The target is a DUF982 domain-containing protein from the Rhizobium/Agrobacterium group.

Target sequence, whose residues carry no prefix: MSGGQKMISSSAREDIVQWRVPVAIRIGYGPIELVQGPAEACRYLADRWPFVGGTYHDLAESRCRAAMYRRASVEEARNIFISAAQEACLLD

Starting antibody Fv, with heavy (H:) and light (L:) chains each numbered sequentially: VH: QVQLQQSGAEVMKPGASVKISCKGTGYNVLKRFMEWVKQRPGHGLERIGEIFLKTGYTNYNEKFRGKATFTADKSSKTAYMQLSSLTSEDSAVYYCARQDDYNFAMDYWGQGTSVTVSS VL: DVLMTQTPLSLPVSLGDQASISCRSSQSFVYEDGEEFLEWYLQKPGQSPKLLIYKVSNLFSGVPDRFSGSGSGTDFTLKISRVEAEDLGVYYCFQMPGESSTFGGGTKLEIK

The predicted pose of the binder on its target:
Amino acid sequence: MSGGQKMISSSAREDIVQWRVPVAIRIGYGPIELVQGPAEACRYLADRWPFVGGTYHDLAESRCRAAMYRRASVEEARNIFISAAQEACLLD
Amino acid sequence: QVQLQQSGAEVMKPGASVKISCKGTGYNVLKRFMEWVKQRPGHGLERIGEIFLKTGYTNYNEKFRGKATFTADKSSKTAYMQLSSLTSEDSAVYYCARQDDYNFAMDYWGQGTSVTVSS
Amino acid sequence: DVLMTQTPLSLPVSLGDQASISCRSSQSFVYEDGEEFLEWYLQKPGQSPKLLIYKVSNLFSGVPDRFSGSGSGTDFTLKISRVEAEDLGVYYCFQMPGESSTFGGGTKLEIK
């Protein structure tokens, strides 16, 4: 992490959080979609998820939101998102 | 009225284990992280880690890995922290606190549980 | 790990004075949406810590408007415009980047 606001420029978004390996999901009969990081994962969990109230859905929303701001482990948030996707039968 | 109620003070011998509790009321306890914080006299505050009660998911500050173990009872909406292999450095007041889902701050705190380790 | 340094360690005041407490972090995070996450907590004698300010400058519910937070990057300030007796205690700043978390060492606000 670079220090201070002067280390983060408009052309360099080094604090934009992405996973080393995207998570592949399929919603319904749609195409395979690659989820690149916790911010994108939050949008899927909020807007594209097939049901509400799953056990891992709540945890994934919490951890991906925190991971966007590095308040939680970025790669652990990925693991939790995978658990939510498995719960929703979206991994394939 | 969000409340976090902790168990009472404990006096323990070195080498023993102790388990303290934190029960949440007045909010959806299962859908929030509960944080644990240590305060030794003269040493300020140290975050130990957190538990998500609905799943039992835990995250520990590395300093406390192997020392602290979090568990939860979903039906009673109670989180537990066990401290193992107690030493005098574990003598402290231990707090639980609720983490807000959006701003991540510890917005409501328990009253604290004093643990005293003496020979 | 993020190191949080608070100054002063002790701040003696008279009631009605303005007070200013500094928190400096060893590392800065400014996220894409401009958000910064820095909290201030007050622990009054014999009590649990209480949240005063979240996200640098937002007053928590029930906190009097004589408190204000400011700063960005690595330098943050808590100000009390007119100190009252109930404001006495130890003030802590806090950030939790990733799995690391750090409270500042605390600043004791006390009567001269």
């Amino acid at each position: 992490m670079s220090g201070g606001q002067k280390m983060i420029s408009s052309s360099a978004r080094e604090d934009i959080v992405q996973w080393r390996v995207p998570v592949a999901i399929r919603i319904g009969y749609g195409p395979i979609e690659l989820v690149q990081g916790p911010a994108e994962a939050c949008r899927y969990l909020a807007d594209r998820w097939p049901f509400v109230g799953g056990t891992y859905h709540d945890l994934a929303e919490s951890r991906c939101r925190a991971a966007m701001y590095r308040r939680a482990s970025v790669e652990e948030a990925r693991n939790i998102f995978i658990s939510a996707a498995q719960e929703a039968c979206l991994l394939d | 009225q969000v409340q976090l109620q902790q168990s009472g003070a404990e006096v323990m011998k070195p080498g023993a284990s102790v388990k303290i509790s934190c029960k949440g009321t007045g909010y959806n306890v299962l859908k929030r992280f509960m944080e644990w914080v240590k305060q030794r006299p003269g040493h300020g505050l140290e975050r130990i880690g957190e538990i998500f009660l609905k799943t039992g998911y835990t995250n520990y500050n590395e300093k406390f890995r192997g020392k602290a173990t979090f568990t939860a009872d979903k039906s009673s909406k109670t989180a537990y922290m066990q401290l193992s292999s107690l030493t005098s450095e574990d003598s402290a007041v231990y707090y639980c606190a609720r983490q807000d889902d959006y701003n991540f701050a510890m917005d409501y705190w328990g009253q604290g549980t004093s643990v005293t380790v003496s020979s | 790990d993020v190191l949080m340094t608070q100054t002063p360690l002790s701040l003696p005041v008279s009631l009605g004075d303005q007070a200013s407490i500094s928190c400096r972090s060893s590392q800065s995070f400014v996220y894409e949406d401009g958000e910064e996450f820095l909290e201030w907590y007050l622990q009054k004698p014999g009590q649990s810590p209480k949240l005063l300010i979240y996200k640098v400058s937002n007053l928590f519910s029930g906190v009097p408007d004589r408190f204000s937070g400011s700063g960005s990057g690595t330098d943050f300030t808590l100000k009390i415009s007119r100190v009252e007796a109930e404001d006495l205690g130890v003030y802590y700043c806090f950030q939790m980047p990733g799995e690391s978390s750090t409270f500042g060492g605390g600043t004791k606000l006390e009567i001269k």

Every structure and binding outcome here was computed, and none came from an experiment.

The first variant changed the starting design in CDR-H2, with F to M at position H:52 and Y to H at position H:57. It was a far poorer predicted binder, and the starting design remained the parent. H:F52 had rested against D58 and L59, while H:Y57 had spanned the helical residues L59, R63, E76 and I80. The variant could not be placed reliably on the target. A flexible methionine and a smaller, more polar ring may have covered this patch badly, but their effects could not be separated.

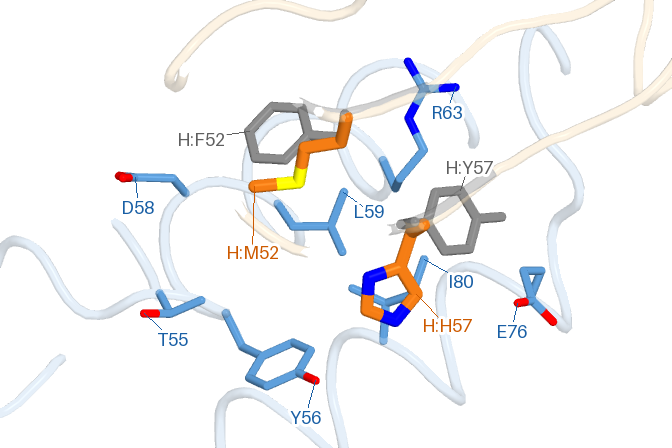
The substitutions F to M at H:52 and Y to H at H:57 are laid onto the parent's pose near D58, L59, R63, E76 and I80, with old side chains gray, new ones orange and target residues blue. Only one of the repeated predictions is pictured each time, with dashes for its possible hydrogen bonds; only those that persist from model to model count as bonds in the text.

Y to F at position H:102, together with E to F at position L:36, left predicted affinity about the same, and neither was kept. H:Y102 in CDR-H3 had leaned on R65, whereas the phenylalanine made no lasting contact. Position L:36 had no steady partner with either side chain, and elsewhere L:M96 settled against R71. The contact between H:102 and R65 therefore seemed dispensable.

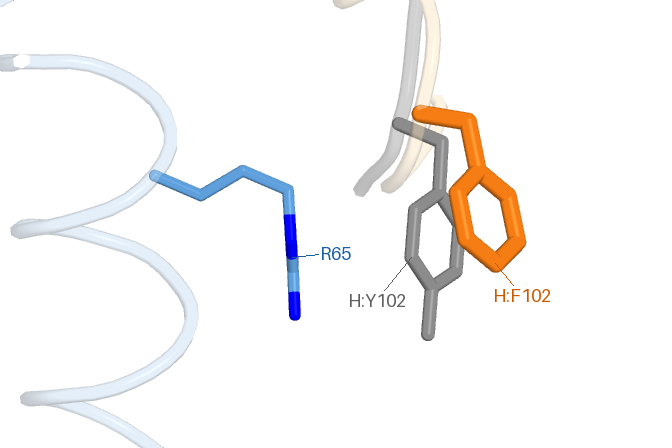
Y to F at H:102 is shown with the target's R65.

With F to W at position H:33 and G to E at position L:98, the modelled interface improved, and this variant became the parent. In CDR-H1, the tryptophan preserved the packing against L59 and R63 and added a hydrogen bond to S62, something an indole can do and a phenyl ring cannot. In CDR-L3, the glutamate retained the backbone hydrogen bond with R70 and also lay along that arginine, forming a salt bridge. Elsewhere, H:N59 gained a hydrogen bond to E76, L:Y31 bonded to the R70 backbone and L:M96 met R71, while L:D33 let go of Y69. Both substitutions made chemical sense, but neither could be credited alone.

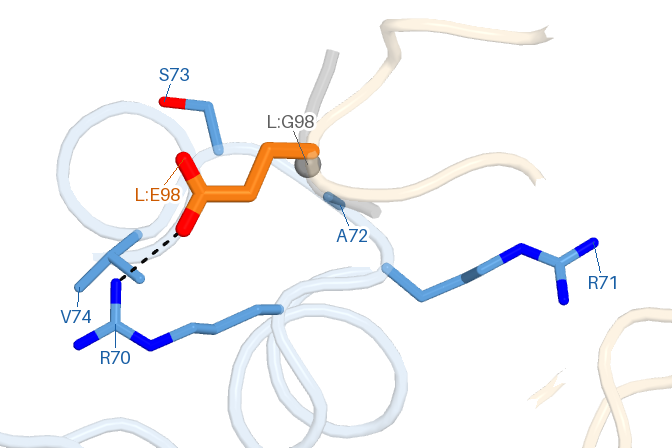
G to E at L:98 is shown beside R70, R71, A72, S73 and V74.

The next variant combined T to F at position H:55 with D to N at position H:101. Predicted affinity was much lower, and the parent was retained. H:T55 had fitted against the target's T55 and L59, and H:D101 had made a backbone hydrogen bond to R65. No dependable binding arrangement emerged for the variant. Asparagine could in principle make the same backbone bond, which cast more suspicion on the bulky phenylalanine, although the pair did not prove it.

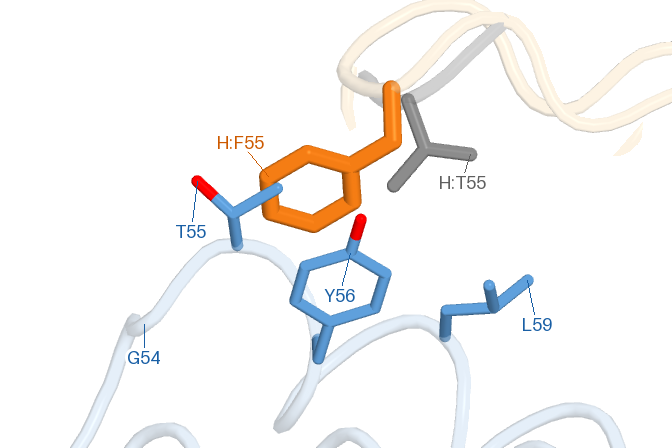
T to F at H:55 is laid onto the parent's pose near the target's G54, T55, Y56 and L59.

A single substitution, F to Y at position H:104, was predicted to destabilize the complex greatly and was discarded. This CDR-H3 phenylalanine had nestled among R65, A66, Y69 and R71, with its backbone hydrogen-bonded to R71. Tyrosine kept all of that except the contact with Y69. So small a change in contacts did not fully explain the penalty. One possibility was that the site had no room or partner for a hydroxyl, which is costly to bury unpaired.

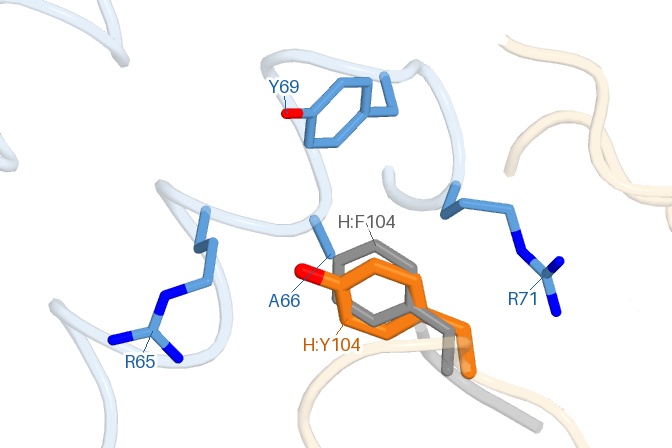
F to Y at H:104 is shown among R65, A66, Y69 and R71.

When F to L at position H:52 was paired with F to Y at position L:37, the modelled interface deteriorated severely, so the parent stayed. H:F52 had covered D58, L59 and S62, and L:F37 in CDR-L1 had lain against Y69 and R71. The variant's position on the target was too uncertain to read new contacts. Both replacements tried at H:52 had removed its flat ring, suggesting that the ring mattered, but each came with another substitution that could have been responsible.

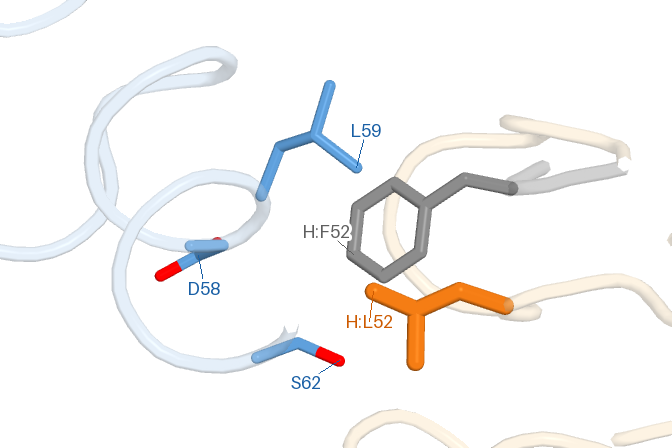
F to L at H:52 is shown with D58, L59 and S62.

Y to F at position L:31 and S to H at position L:101 gave a better predicted binder, which became the new parent. L:Y31 had touched Y69 and R70 and hydrogen-bonded to their backbones. Phenylalanine gave up those bonds, stayed against both residues and reached M7 as the binder shifted. L:S101 had had no steady contact, while the histidine just grazed R71, and L:D33 recovered its hydrogen bond to Y69. The benefit could have come from either substitution or from the repositioning they produced together.

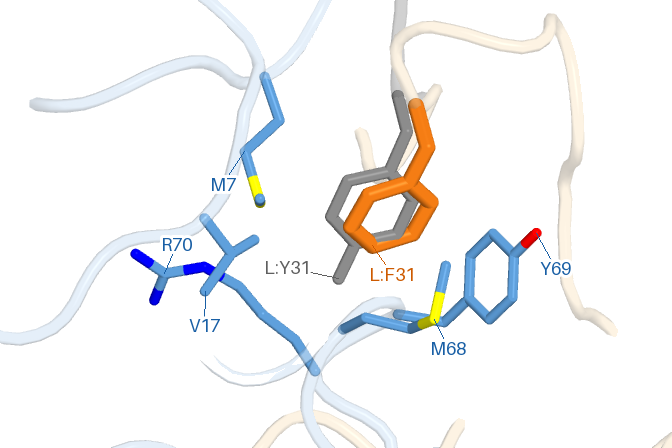
Y to F at L:31 is shown near M7, Y69 and R70, with the old binder laid onto the new pose.

Predicted affinity was lower after M to E at position L:96, and the substitution was dropped. Methionine in this CDR-L3 position had rested against R71. Glutamate did so too and added a salt bridge, while L:F31 lost touch with M7. A new charge pair was thus no guarantee of improvement. The carboxylate may have cost more to strip of water than the bridge repaid, especially with the acidic L:E39 already serving R71 in the starting design.

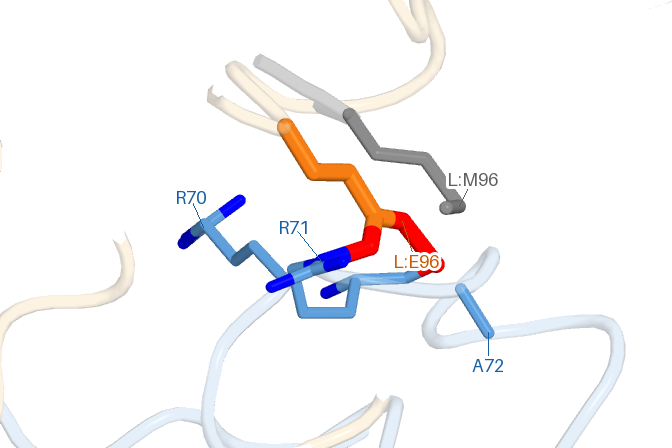
M to E at L:96 is shown with R70, R71 and A72.

T to W at position H:55 made a much poorer predicted binder and was not carried forward. Like threonine, tryptophan touched the target's T55 and L59, and it added a hydrogen bond to the T55 backbone. However, the binder moved. L:F31 picked up D15, but H:F52 and H:K54 lost their packing against D58, and H:K54 lost its bond to the G53 backbone. The large ring probably pushed its CDR-H2 neighbors out of place, which also fitted the earlier result with phenylalanine here.

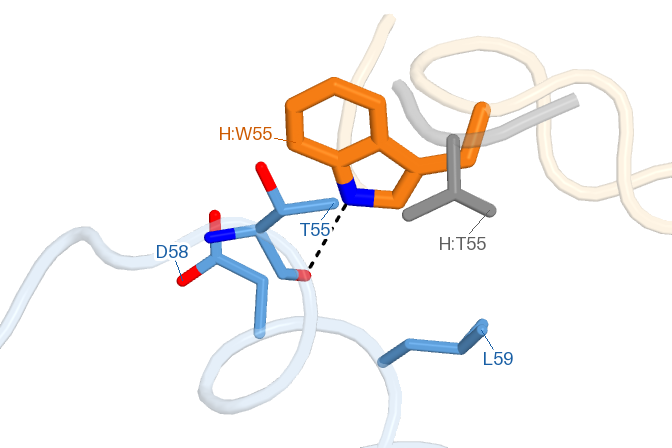
T to W at H:55 is shown beside the target's T55, D58 and L59.

The modelled interface deteriorated sharply with W to Y at position H:33, so tryptophan stayed. It had bridged L59 and R63 while hydrogen-bonding to S62. Tyrosine touched and hydrogen-bonded to R63 but engaged neither L59 nor S62. The binder shifted, giving H:Y102 a backbone bond to R65 and separating L:F37 from R71. Both phenylalanine and tryptophan had reached L59, so covering that leucine appeared to be an important job of this position.

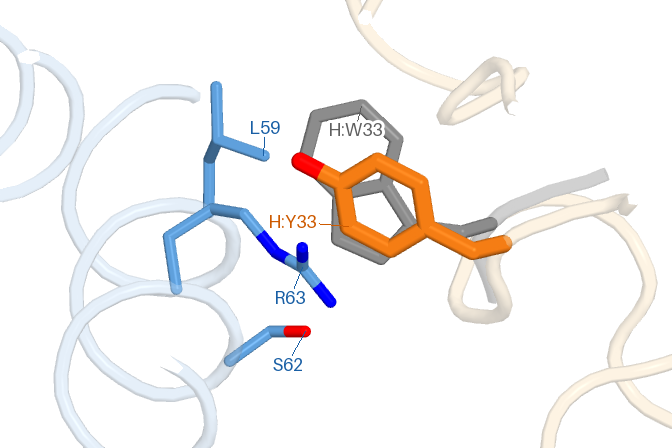
W to Y at H:33 is shown with L59, S62 and R63.

Together, T to I at position H:55 and E to I at position L:39 were predicted to destabilize the complex, and the parent was kept. Isoleucine at H:55 maintained the contacts with the target's T55 and L59 and added Y56, in a shifted pose. Isoleucine at L:39 abolished a salt bridge with R71 and offered no steady contact in return. The lost bridge was a plausible cause, though extra bulk at H:55 may have contributed as well.

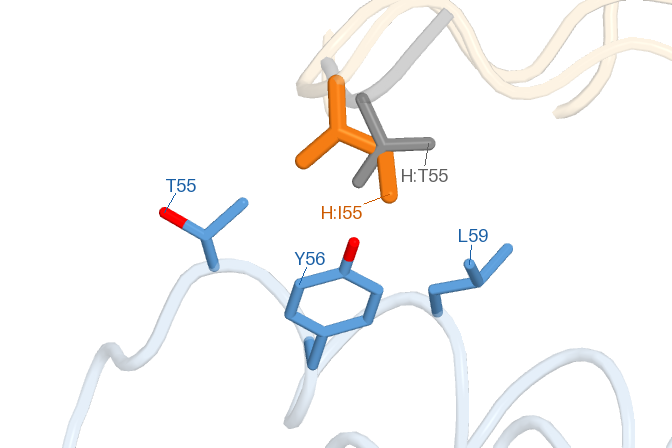
T to I at H:55 is shown next to the target's T55, Y56 and L59.

M to S at position L:96 was predicted to stabilize the complex, and this variant took over as the parent. Methionine's side-chain contact with R71 gave way to a hydrogen bond from the serine backbone. As the binder resettled, H:E35 formed a salt bridge with R71, L:D33 met I16 and L:E98 met A72. In exchange, L:F31 left M7 and Y69, and L:D33 lost its bond to Y69. The small side chain probably gave R71 room to reach polar partners on both chains, room that neither methionine nor glutamate had offered.

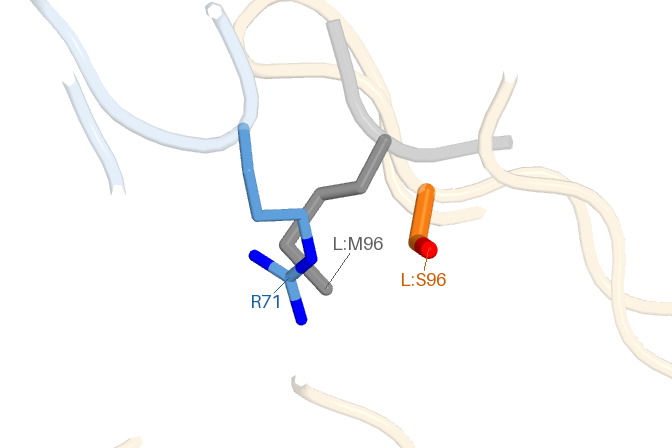
M to S at L:96 is shown beside R71.

S to W at position L:96 yielded a poorer predicted binder, and serine was retained. Tryptophan spread over Y69, R70 and R71, and in the altered pose L:F31 and L:D33 regained Y69. Yet the backbone bonds from L:96 and H:F104 to R71 disappeared, as did the contacts of L:F37 with R71 and L:D33 with I16. R71 also ended up close to the like-charged H:R47. This supported the inference that bulk at L:96 kept the arginine from its preferred seat.

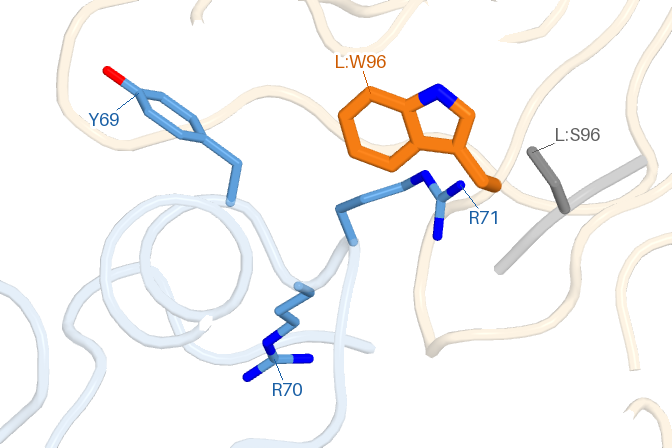
S to W at L:96 is shown with Y69, R70 and R71.

A variant carrying K to G at position H:54 and F to Y at position L:31 showed essentially unchanged predicted affinity and was not adopted. H:K54 had lain against D58 and formed a salt bridge with it, whereas glycine only brushed the target's T55. Either ring at L:31 rested on R70. The hydroxyl there seemed to matter little in this parent, unless the substitutions offset each other.

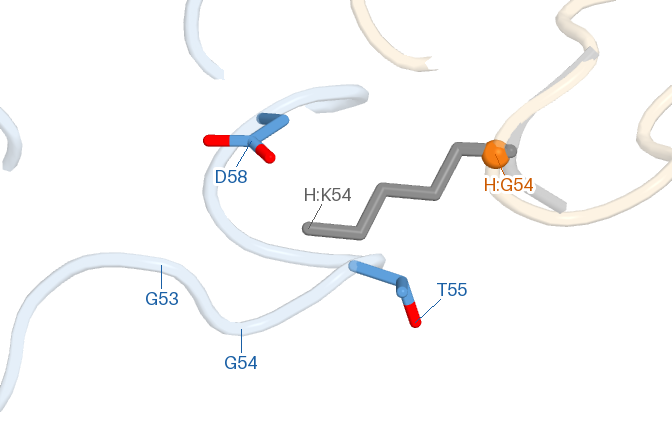
K to G at H:54 is shown near the target's G53, G54, T55 and D58.

On its own, K to G at position H:54 again gave a comparable predicted binder, leaving the parent in place. The bridge to D58 was replaced by a faint contact with the target's T55. H:T55 reached Y56, and H:E35 lost its bridge to R71. The lysine's charge pair apparently contributed little, as is common where water competes for both charges. The result also argued against a hidden effect of the L:31 hydroxyl in the preceding variant.

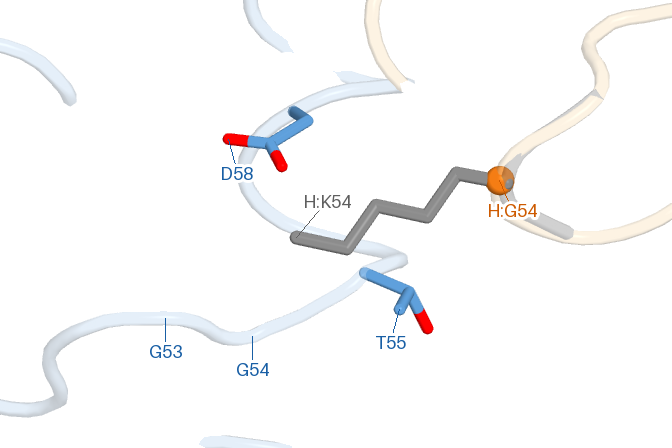
K to G at H:54, made alone, is shown with the target's G53, G54, T55 and D58.

The modelled interface neither improved nor deteriorated appreciably with D to K at position H:101, and aspartate was kept. In this parent, H:D101 formed a salt bridge with R65. Lysine lay against the same arginine, bringing like charges together, and H:F104 lost contact with Y69. The contacts did not explain why this was tolerated, though long, flexible side chains may have let the charges avoid each other. Tolerance of a charge reversal further suggested that D to N here had been the lesser problem in its earlier pairing.

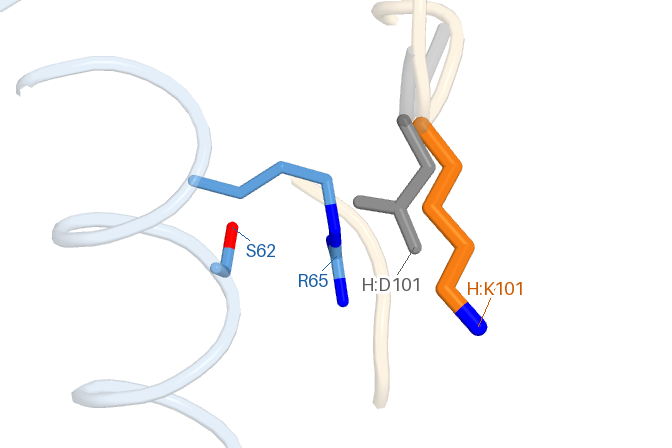
D to K at H:101 is shown near S62 and R65.

Combining K to G at position H:54 with E to S at position L:32 lowered predicted affinity, and the parent stood. Glycine again traded the D58 bridge for a light touch on the target's T55. L:E32 had had no steady contact in this parent, and serine only skimmed M7 and I16. The binder shifted, with L:F31 and L:D33 returning to Y69 and H:D101 bonding to S62. Meanwhile L:D33 left I16, and R71 lost both its bridge to H:E35 and its hydrogen bond to L:H101. Since the glycine had been neutral alone, the serine or the combination was implicated, perhaps through a looser hold on R71.

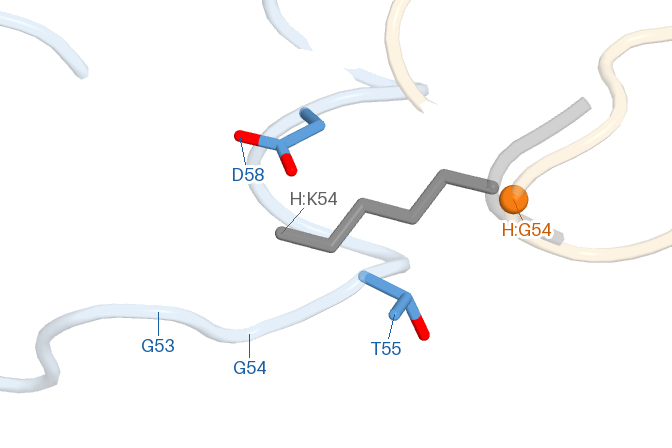
K to G at H:54, from the variant that also had E to S at L:32, is shown near the target's G53, G54, T55 and D58.

The best design overall was the parent established by M to S at position L:96. It also carried H:W33, L:F31, L:E98 and L:H101, and it was a far better predicted binder than the start, with a confidently modelled interface.

Its sequence was: VH: QVQLQQSGAEVMKPGASVKISCKGTGYNVLKRWMEWVKQRPGHGLERIGEIFLKTGYTNYNEKFRGKATFTADKSSKTAYMQLSSLTSEDSAVYYCARQDDYNFAMDYWGQGTSVTVSS VL: DVLMTQTPLSLPVSLGDQASISCRSSQSFVFEDGEEFLEWYLQKPGQSPKLLIYKVSNLFSGVPDRFSGSGSGTDFTLKISRVEAEDLGVYYCFQSPEESHTFGGGTKLEIK

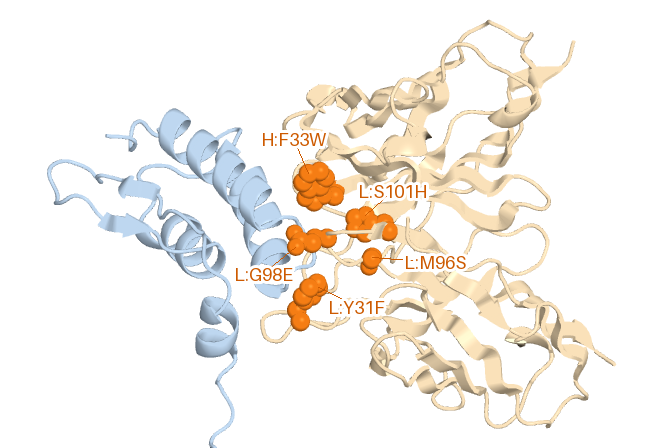
The whole final complex is shown with the target pale blue, the binder pale orange and the side chains that differ from the start as orange spheres.

On this target, the predictions favored a close fit around R70 and R71 of the loop. R71 was best accommodated by a small residue at L:96, with H:E35 supplying a countercharge, L:H101 a hydrogen bond, and H:F104 and L:F37 rings that also met Y69. R70 was paired with the acidic L:D33 and L:E98 and flanked by a ring at L:31, where F and Y appeared equivalent.

On the helical surface, the predictions favored aromatic cover for L59 from H:W33, H:F52 and H:Y57, with a compact threonine at H:55. H:W33 also bonded to S62, H:E50 paired with R63, and H:Y57 and H:N59 bonded to E76. The side chains at H:54, H:101 and H:102 seemed more open to change.

The predictions disfavored tyrosine at H:33 or H:104, large rings at H:55, and tryptophan or glutamate at L:96. Replacing H:F52, H:Y57, L:E32, L:F37 or L:E39 also looked risky, although those were changed only in pairs. Added contacts did not reliably raise predicted affinity, particularly when they came at the expense of the fit around R71 or the D58 and L59 patch.